Shaping a minibinder against a DUF4376 domain-containing protein

The site on this DUF4376 domain-containing protein poses a mixed chemical problem. Its helices display a stretch of valine, alanine and methionine alongside a run of acidic and basic side chains. A binder has to cover the nonpolar surface without stripping water from charges that it leaves unpaired.

The target sequence is: MTPEMLEAAREARRQEIEAWRTEQEAKPFTFEWNGRTWNADASSVARLSPVVMLAKSVTAQTHMVWSDADNQQVKLSMPELEELAAAMVQAQVDRNDEIYRRQREMEEELSGLDDLASIRAFDVE

The starting minibinder, 68 residues long, is: DKEKEKEEKEERIEHRFKQFLYLFDQFLRNFAANASDMSPEQIRANLLFIFRIFSPVFVRLLKLLLSQ

Here is the predicted structure of the unmutated complex.
Amino acid sequence: MTPEMLEAAREARRQEIEAWRTEQEAKPFTFEWNGRTWNADASSVARLSPVVMLAKSVTAQTHMVWSDADNQQVKLSMPELEELAAAMVQAQVDRNDEIYRRQREMEEELSGLDDLASIRAFDVE
Amino acid sequence: DKEKEKEEKEERIEHRFKQFLYLFDQFLRNFAANASDMSPEQIRANLLFIFRIFSPVFVRLLKLLLSQ
């Protein structure tokens, strides 16, 4: 029963770590491109494609106005929008890699705890 | 020590590759869902856009793999 209580406590903390990961992946984030800060989130990368598709289907469209993280309107050429989208995809990959690293770090620390008090006091952050 | 560090680096590279594939798949699925309503010129433009975005991300991933 004591070994079973310890493993139940560890499993509860593992579930909190997974909830933390999901929360981090869903959070908006910022990235740097072309000397400016831009907003992104898990869904914004995919939504950028329809905006570019629409602009390219309208003939003579050479620029689009896009908002940076400071709500400044920025006039971007179509090649610049492609570069911004590539930067956003790369930023998302890099962010999820860091979240993964932190998740693995916490899981390793948790696995090294052998008493109920330490497991219950473990901070998921 | 060096063995654990190598395994951790390999796991992170694999995770980066899975993230790249996930995002790439989302773009392709969005394209496929809209392709029947596109002209040949729109199809070409959208495919070029997708590959132009993902090509540099893939090249960076490949460089990480080869630097092991």
């Amino acid at each position: 029963m004591t070994p079973e209580m310890l493993e139940a406590a560890r499993e509860a903390r593992r579930q909190e770590i997974e909830a933390w990961r999901t929360e981090q992946e869903a959070k908006p984030f910022t990235f740097e491109w072309n000397g400016r800060t831009w907003n992104a989130d898990a869904s914004s990368v995919a939504r950028l494609s329809p905006v570019v598709m629409l602009a390219k289907s309208v003939t003579a469209q050479t620029h689009m106005v896009w908002s940076d993280a400071d709500n400044q309107q920025v006039k971007l050429s179509m090649p610049e929008l492609e570069e911004l989208a590539a930067a956003m995809v790369q930023a998302q990959v890099d962010r999820n890699d860091e979240i993964y690293r932190r998740q693995r770090e916490m899981e390793e620390e948790l696995s090294g705890l052998d008493d109920l008090a330490s497991i219950r006091a473990f901070d998921v952050e | 020590d060096k063995e654990k560090e190598k395994e951790e680096k390999e796991e992170r590279i694999e995770h980066r590759f899975k993230q790249f594939l996930y995002l790439f798949d989302q773009f392709l699925r969005n394209f496929a869902a809209n392709a029947s309503d596109m002209s040949p010129e729109q199809i070409r433009a959208n495919l070029l856009f997708i590959f132009r975005i993902f090509s540099p991300v893939f090249v960076r991933l490949l460089k990480l793999l080869l630097s092991q």

All structures and binding effects described here are computed predictions, not measurements.

At the start, the binder's first helix runs along the charged region, where its Arg12 and Arg16 pair with target Asp97, and its Phe27 reaches target Val45. The second helix brings binder Ile53, Phe54 and Val57 around target Val89. Edits always refer to the binder, and each variant is made from and compared with the template, the best design so far.

The first variant combines p.Arg52Leu and p.Ile53Leu in the second helix, and predicted binding is far weaker. No reliable bound arrangement emerges. In the template, binder Arg52 forms a salt bridge with target Glu82, despite lying near the like charge of target Lys56, and binder Ile53 fits against target Ala85, Ala86 and Val89. Losing the bridge, reshaping the nonpolar side chain, or both could be responsible.

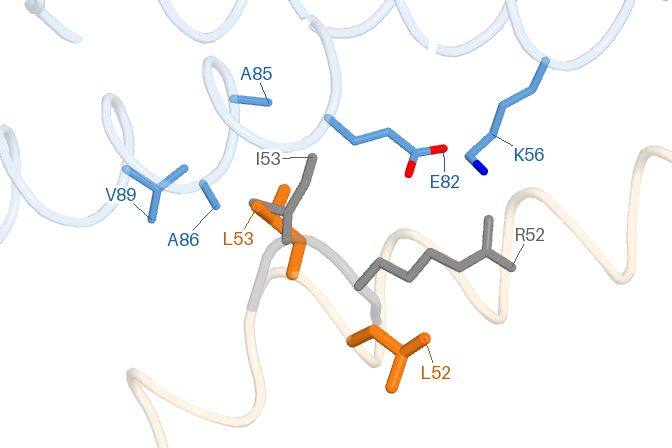
Edits p.Arg52Leu and p.Ile53Leu, with old side chains in gray, new ones in orange, and target Lys56, Glu82 and Val89 in blue. These views use one predicted model apiece and draw its polar contacts as dashes; the description keeps to bonds found in a majority of the models.

With p.Glu8Lys and p.Phe49His, the modelled interaction gets stronger. Binder Glu8 has no steady partner, whereas lysine there forms a salt bridge with target Glu108. Binder Phe49 lies against target Ser49, Val52 and Glu82; histidine instead touches target Met78 and hydrogen-bonds to Glu82, which a phenyl ring cannot do. Both edits give a carboxylate a partner, so either may explain the gain. Both enter the template.

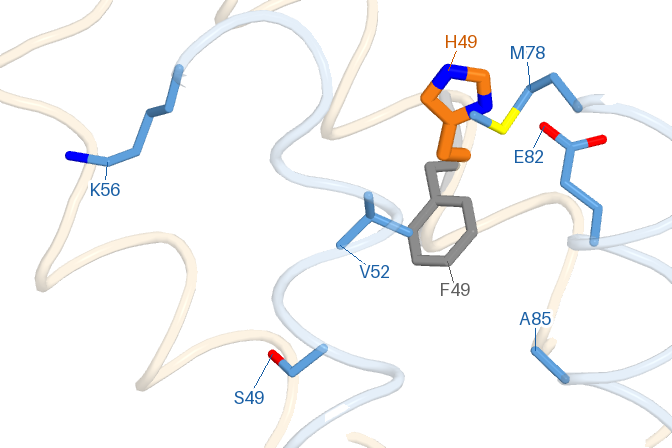
Edit p.Phe49His among target Ser49, Val52, Met78 and Glu82.

Pairing p.Leu23Ile with p.His49Met leaves predicted binding about the same. Isoleucine keeps the contact with target Gln92 and adds target Val45 and Val89. Methionine stays against target Met78 and Glu82 but gives up the hydrogen bond. The changes may offset each other, or both may matter little. Neither is kept.

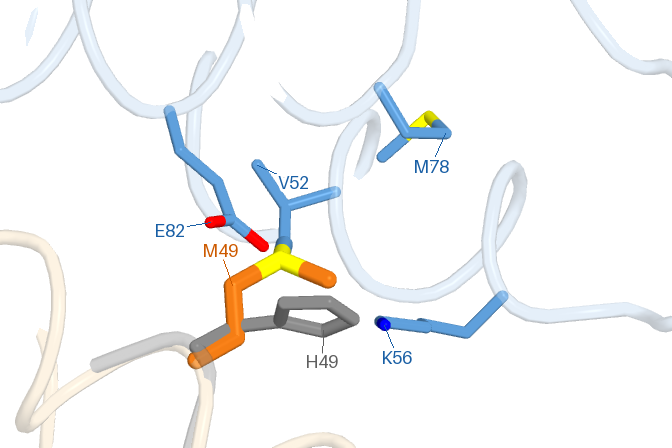
Edit p.His49Met beside target Met78 and Glu82.

The variant with p.Glu11Gln, p.Gln19Ala, p.Asn34Asp and p.Arg60Lys comes out roughly level in the prediction. Binder positions 11 and 60 lose their salt bridges to target Arg104 and Asp94, alanine cannot keep the hydrogen bond to target Asn96, and binder position 34 has no steady contact either way. These polar links may be worth little because water competes for them. The template stays.

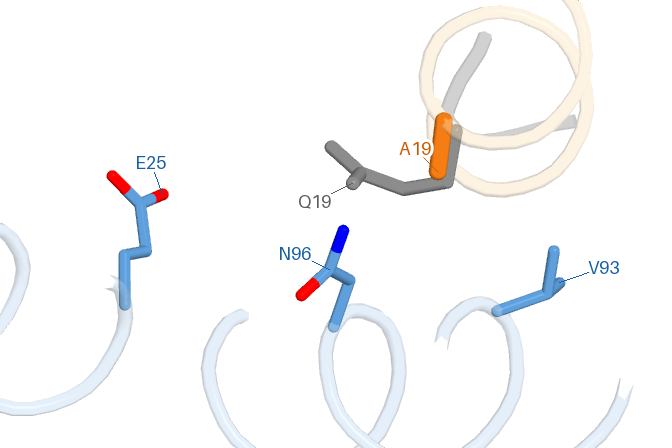
Edit p.Gln19Ala near target Val93 and Asn96.

Next come p.Gln19Asp, p.Tyr22Lys, p.Gln42Glu and p.Asn46Val, and predicted binding is stronger. Binder Asn46 only grazes the target, while valine settles against target Met53 and Lys56. Binder position 42 trades a hydrogen bond to the backbone of target Ala55 for contact with Lys56. Binder Asp19 touches target Asn96 without the earlier hydrogen bond, and binder position 22 remains without a partner. Nonpolar cover for the methionine and an acid near the lysine are plausible reasons, though neither is isolated. All four edits are carried forward.

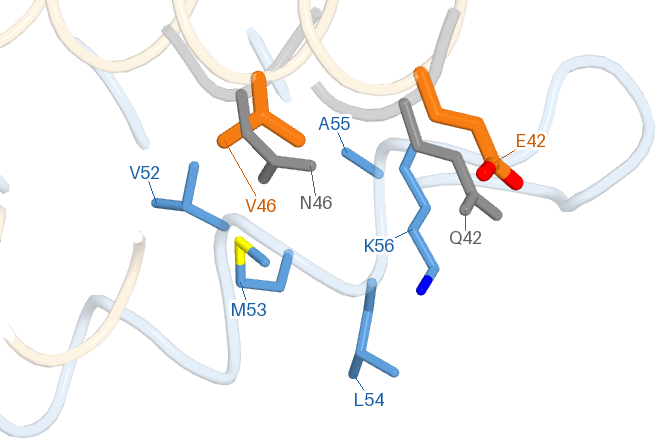
Edits p.Asn46Val and p.Gln42Glu with target Met53, Ala55 and Lys56.

Combining p.Arg16Glu, p.Phe20Leu, p.Phe27Pro and p.Arg52Lys makes the modelled interaction much weaker, and the binder can no longer be placed with confidence. Glutamate puts a negative charge where arginine pairs with target Asp94 and Asp97. Proline removes a ring that covers target Val45, Leu48, Ser49 and Val52, and it tends to break helices. These are the likelier causes, but the milder edits also alter side chains touching target Val89 and Glu82.

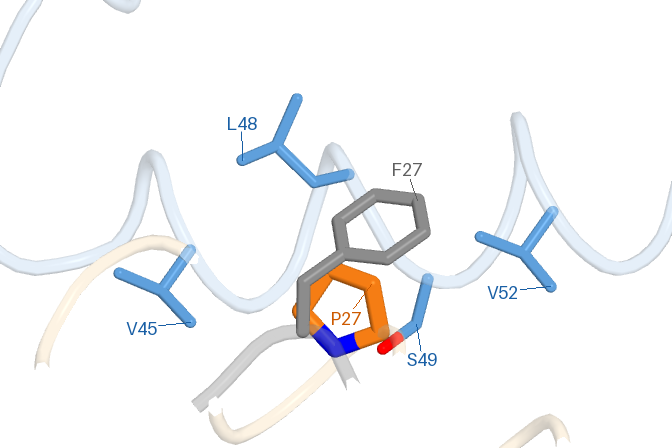
Edit p.Phe27Pro with target Val45, Leu48, Ser49 and Val52.

A variant carrying p.His15Phe and p.His49Met comes out behind in the prediction. Phenylalanine extends the contact from target Tyr100 to Asn96 and Asp97, while methionine adds target Val51 but loses the hydrogen bond to target Glu82. Broader contact need not help: both edits put nonpolar groups against carboxylates, which may cost hydration. Binder Arg16, Phe20 and Leu23 also lose contacts with target valines.

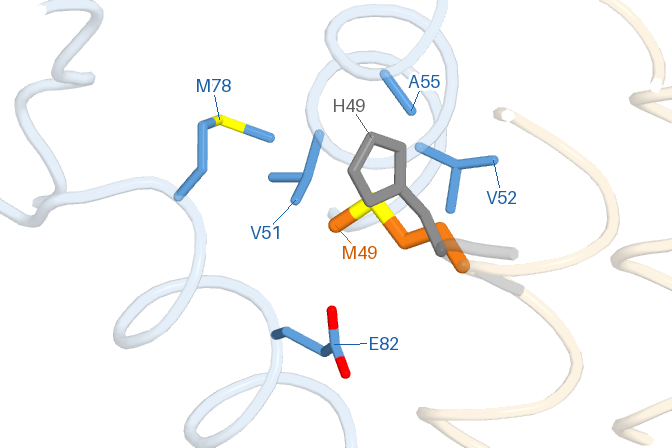
Edit p.His49Met among target Val51, Val52, Met78 and Glu82.

With p.Asn30Pro, p.Phe31Tyr, p.His49Met and p.Val57Thr, predicted binding is essentially unchanged. Hydrogen bonds from binder position 30 to the backbone of target Ala46, and from binder position 49 to target Glu82, disappear. In exchange, tyrosine bonds to the target backbone at Ser49 and Met53, and threonine at Gln90. Gains and losses may balance, and the template is retained.

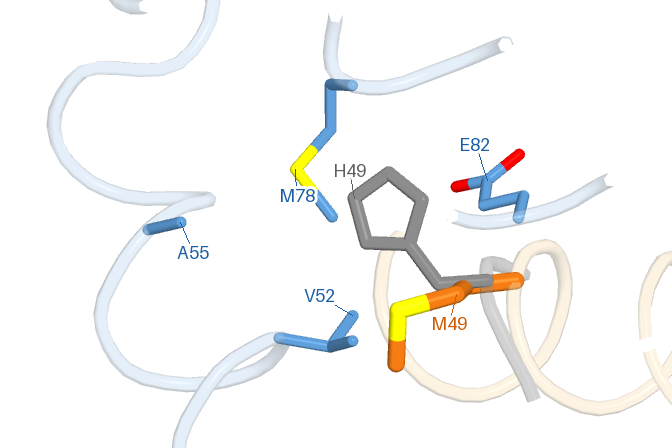
Edit p.His49Met with target Val52, Ala55, Met78 and Glu82.

When p.His15Phe is joined by p.Gln26Met, the modelled interaction gets weaker. Methionine rests on target Val45 and Ala46, where glutamine hardly reaches the surface. The phenyl ring again meets target Asn96, Asp97 and Tyr100, and now Arg21 too. This polar neighborhood may suit histidine better, although the effect of each edit cannot be separated.

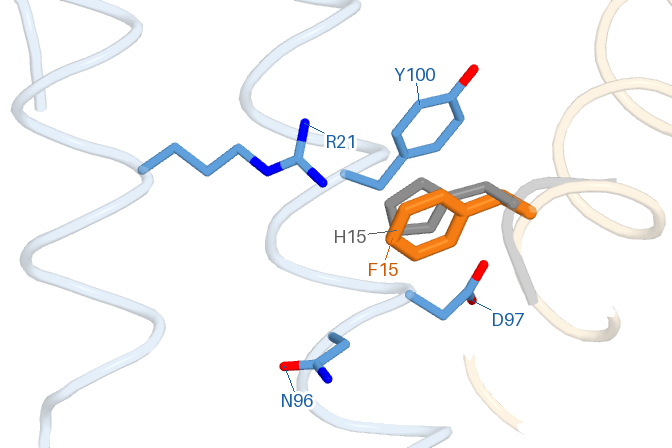
Edit p.His15Phe among target Arg21, Asn96, Asp97 and Tyr100.

Taken together, p.His15Phe and p.Val57Thr come out about even with the template in the prediction. The ring has the same neighbors as in the previous variant, and threonine keeps target Val89 while exchanging Gln90 for Val93. Any cost of binder Phe15 thus seems modest or dependent on its companions. Neither edit is adopted.

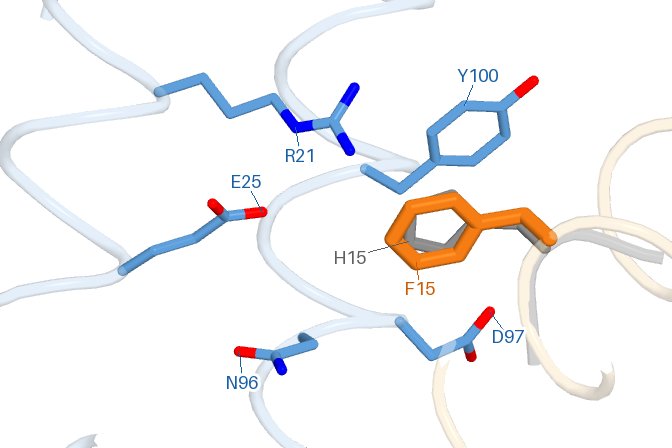
Edit p.His15Phe with target Arg21, Glu25, Asp97 and Tyr100.

The set p.Glu11Tyr, p.Asn30Met, p.Met38Asp and p.Val46Ile falls far behind in the prediction. The salt bridge to target Arg104 and the hydrogen bond to the backbone of target Ala46 both go. Aspartate in the binder's loop gains a salt bridge with target Lys56, but binder positions 31, 38 and 46 all lose touch with target Met53. Uncovering that methionine may cost more than the new charge pair returns.

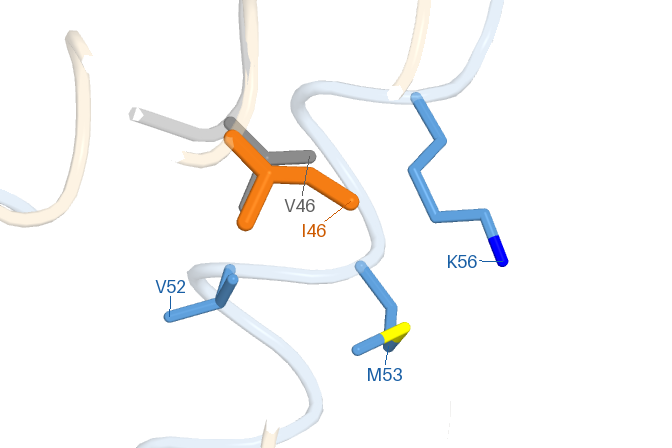
Edit p.Val46Ile beside target Val52, Met53 and Lys56.

For p.Val46Leu with p.Pro56Val, predicted binding is weaker. The new valine makes fuller contact with target Ala86, but leucine sits on target Val51 and Ala55 in place of Met53 and Lys56. Binder Phe31 also leaves target Met53. As with isoleucine, a side chain larger than valine may fit this corner poorly.

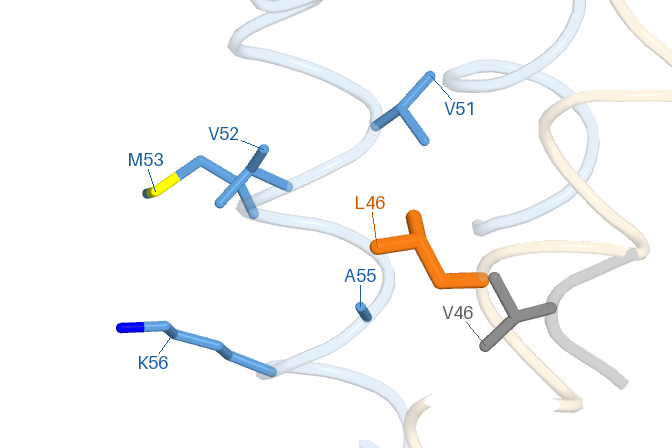
Edit p.Val46Leu among target Val51, Met53, Ala55 and Lys56.

After p.Lys18Ser and p.Asn34Ala, the modelled interaction holds about steady. Binder position 18 has no lasting contact before or after, and alanine only brushes target Met53, which asparagine lies against. Binder Met38 also leaves Met53, while binder Phe31 and Val46 stay, suggesting that part of the cover is dispensable. The template is unchanged.

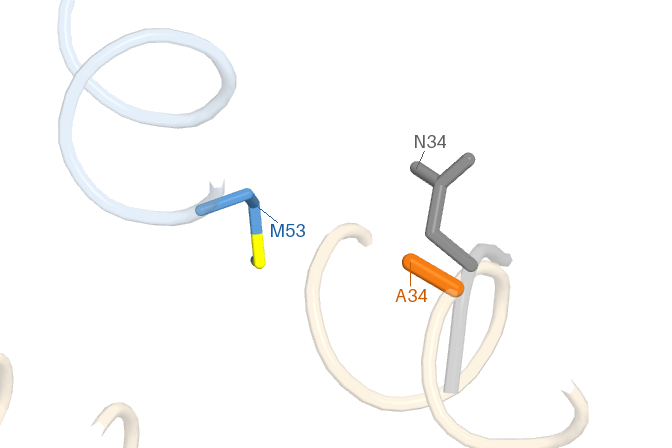
Edit p.Asn34Ala next to target Met53.

Introducing p.Lys8Leu, p.Asp19Glu, p.Met38Leu and p.Phe54Ala makes predicted binding far weaker. With no trustworthy complex, only the old contacts offer clues. Alanine removes a ring that spans target Val45 and Val89, probably leaving a cavity, and binder Leu8 cannot form a salt bridge with target Glu108. The gentler edits, beside target Asn96 and Met53, may also contribute.

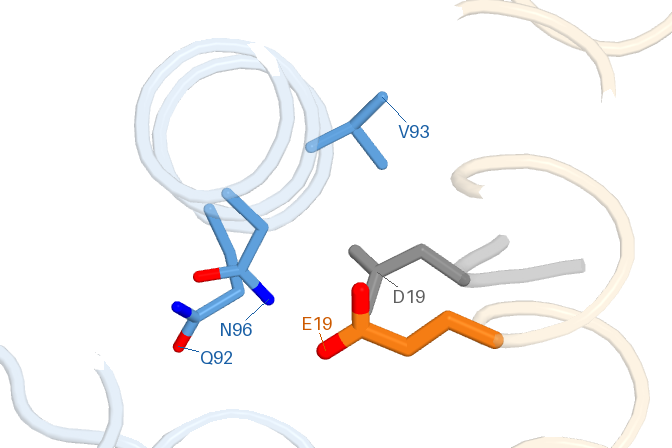
Edit p.Asp19Glu, laid onto the template's pose, near target Gln92, Val93 and Asn96.

With p.Leu23Val and p.Phe27Leu in the first helix, the design comes out behind in the prediction. Valine exchanges target Val45 and Gln92 for Val89, and leucine keeps only target Val52 from the broad patch under the phenyl ring. The smaller side chains probably underfill this largely nonpolar surface.

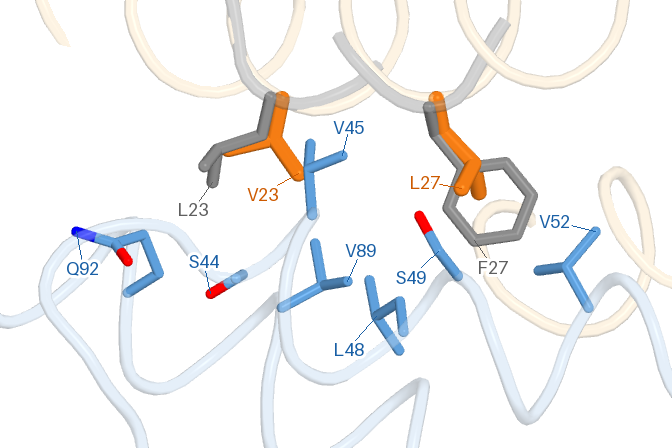
Edits p.Phe27Leu and p.Leu23Val with target Val45, Val52, Val89 and Gln92.

Under p.Arg12Tyr, p.Asp19Tyr, p.His49Val and p.Ile53Leu, the modelled interaction gets weaker. Binder Tyr19 gains a hydrogen bond to target Gln92, and binder Leu53 keeps isoleucine's neighbors. However, binder position 12 loses its salt bridge to target Asp97, and valine cannot hydrogen-bond to target Glu82. Taking partners from these acids may outweigh the gain, and binder Phe31 again slips off target Met53.

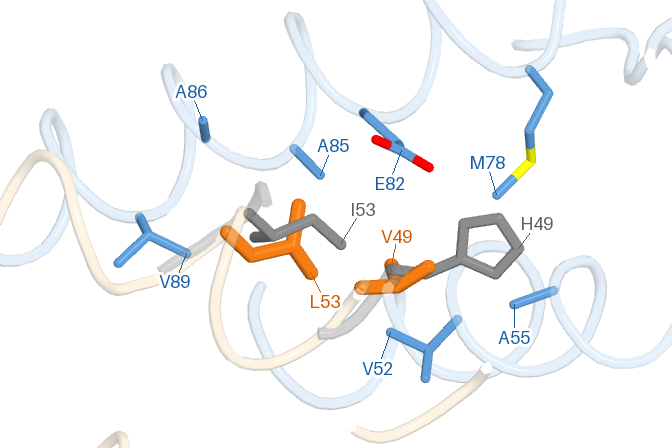
Edits p.His49Val and p.Ile53Leu among target Val52, Ala55, Glu82 and Ala85.

The best design in the prediction is therefore the fifth variant, which differs from the start by p.Glu8Lys, p.Gln19Asp, p.Tyr22Lys, p.Gln42Glu, p.Asn46Val and p.Phe49His.

Its sequence is: DKEKEKEKKEERIEHRFKDFLKLFDQFLRNFAANASDMSPEEIRAVLLHIFRIFSPVFVRLLKLLLSQ

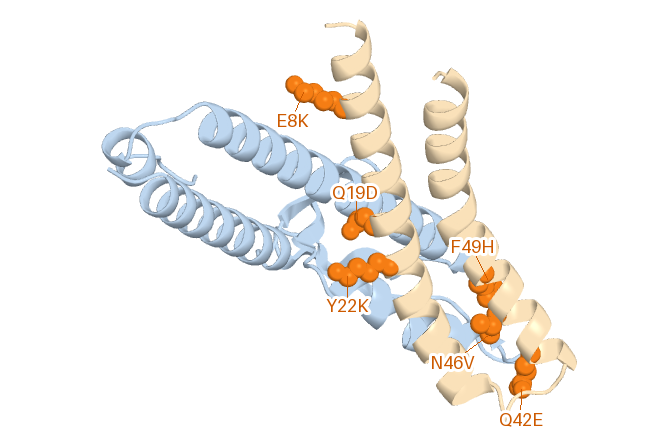
The whole final complex, with the target pale blue, the binder pale orange, and side chains that differ from the start as orange spheres.

Since every variant carries several edits, the preferences of single positions remain inferences. Over the target's nonpolar surface, the predictions favor large hydrophobic side chains: binder Leu23, Phe27 and Phe54 around target Val45, with binder Ile53 against target Ala85. They also favor covering target Met53 with an aromatic ring at binder position 31 and a compact valine at 46, with binder Glu42 near target Lys56.

For the target's acids, the predictions favor cations or hydrogen-bond donors: binder Lys8 for Glu108, binder Arg12 and Arg16 for the region of Asp94 and Asp97, and binder His49 and Arg52 for Glu82, although methionine at 49 is sometimes tolerated. Binder positions 18, 34 and 60 appear more forgiving. The changes to avoid, as modelled, are shrinking the central aromatic residues, enlarging binder position 46, and replacing the arginines that face the target's carboxylates.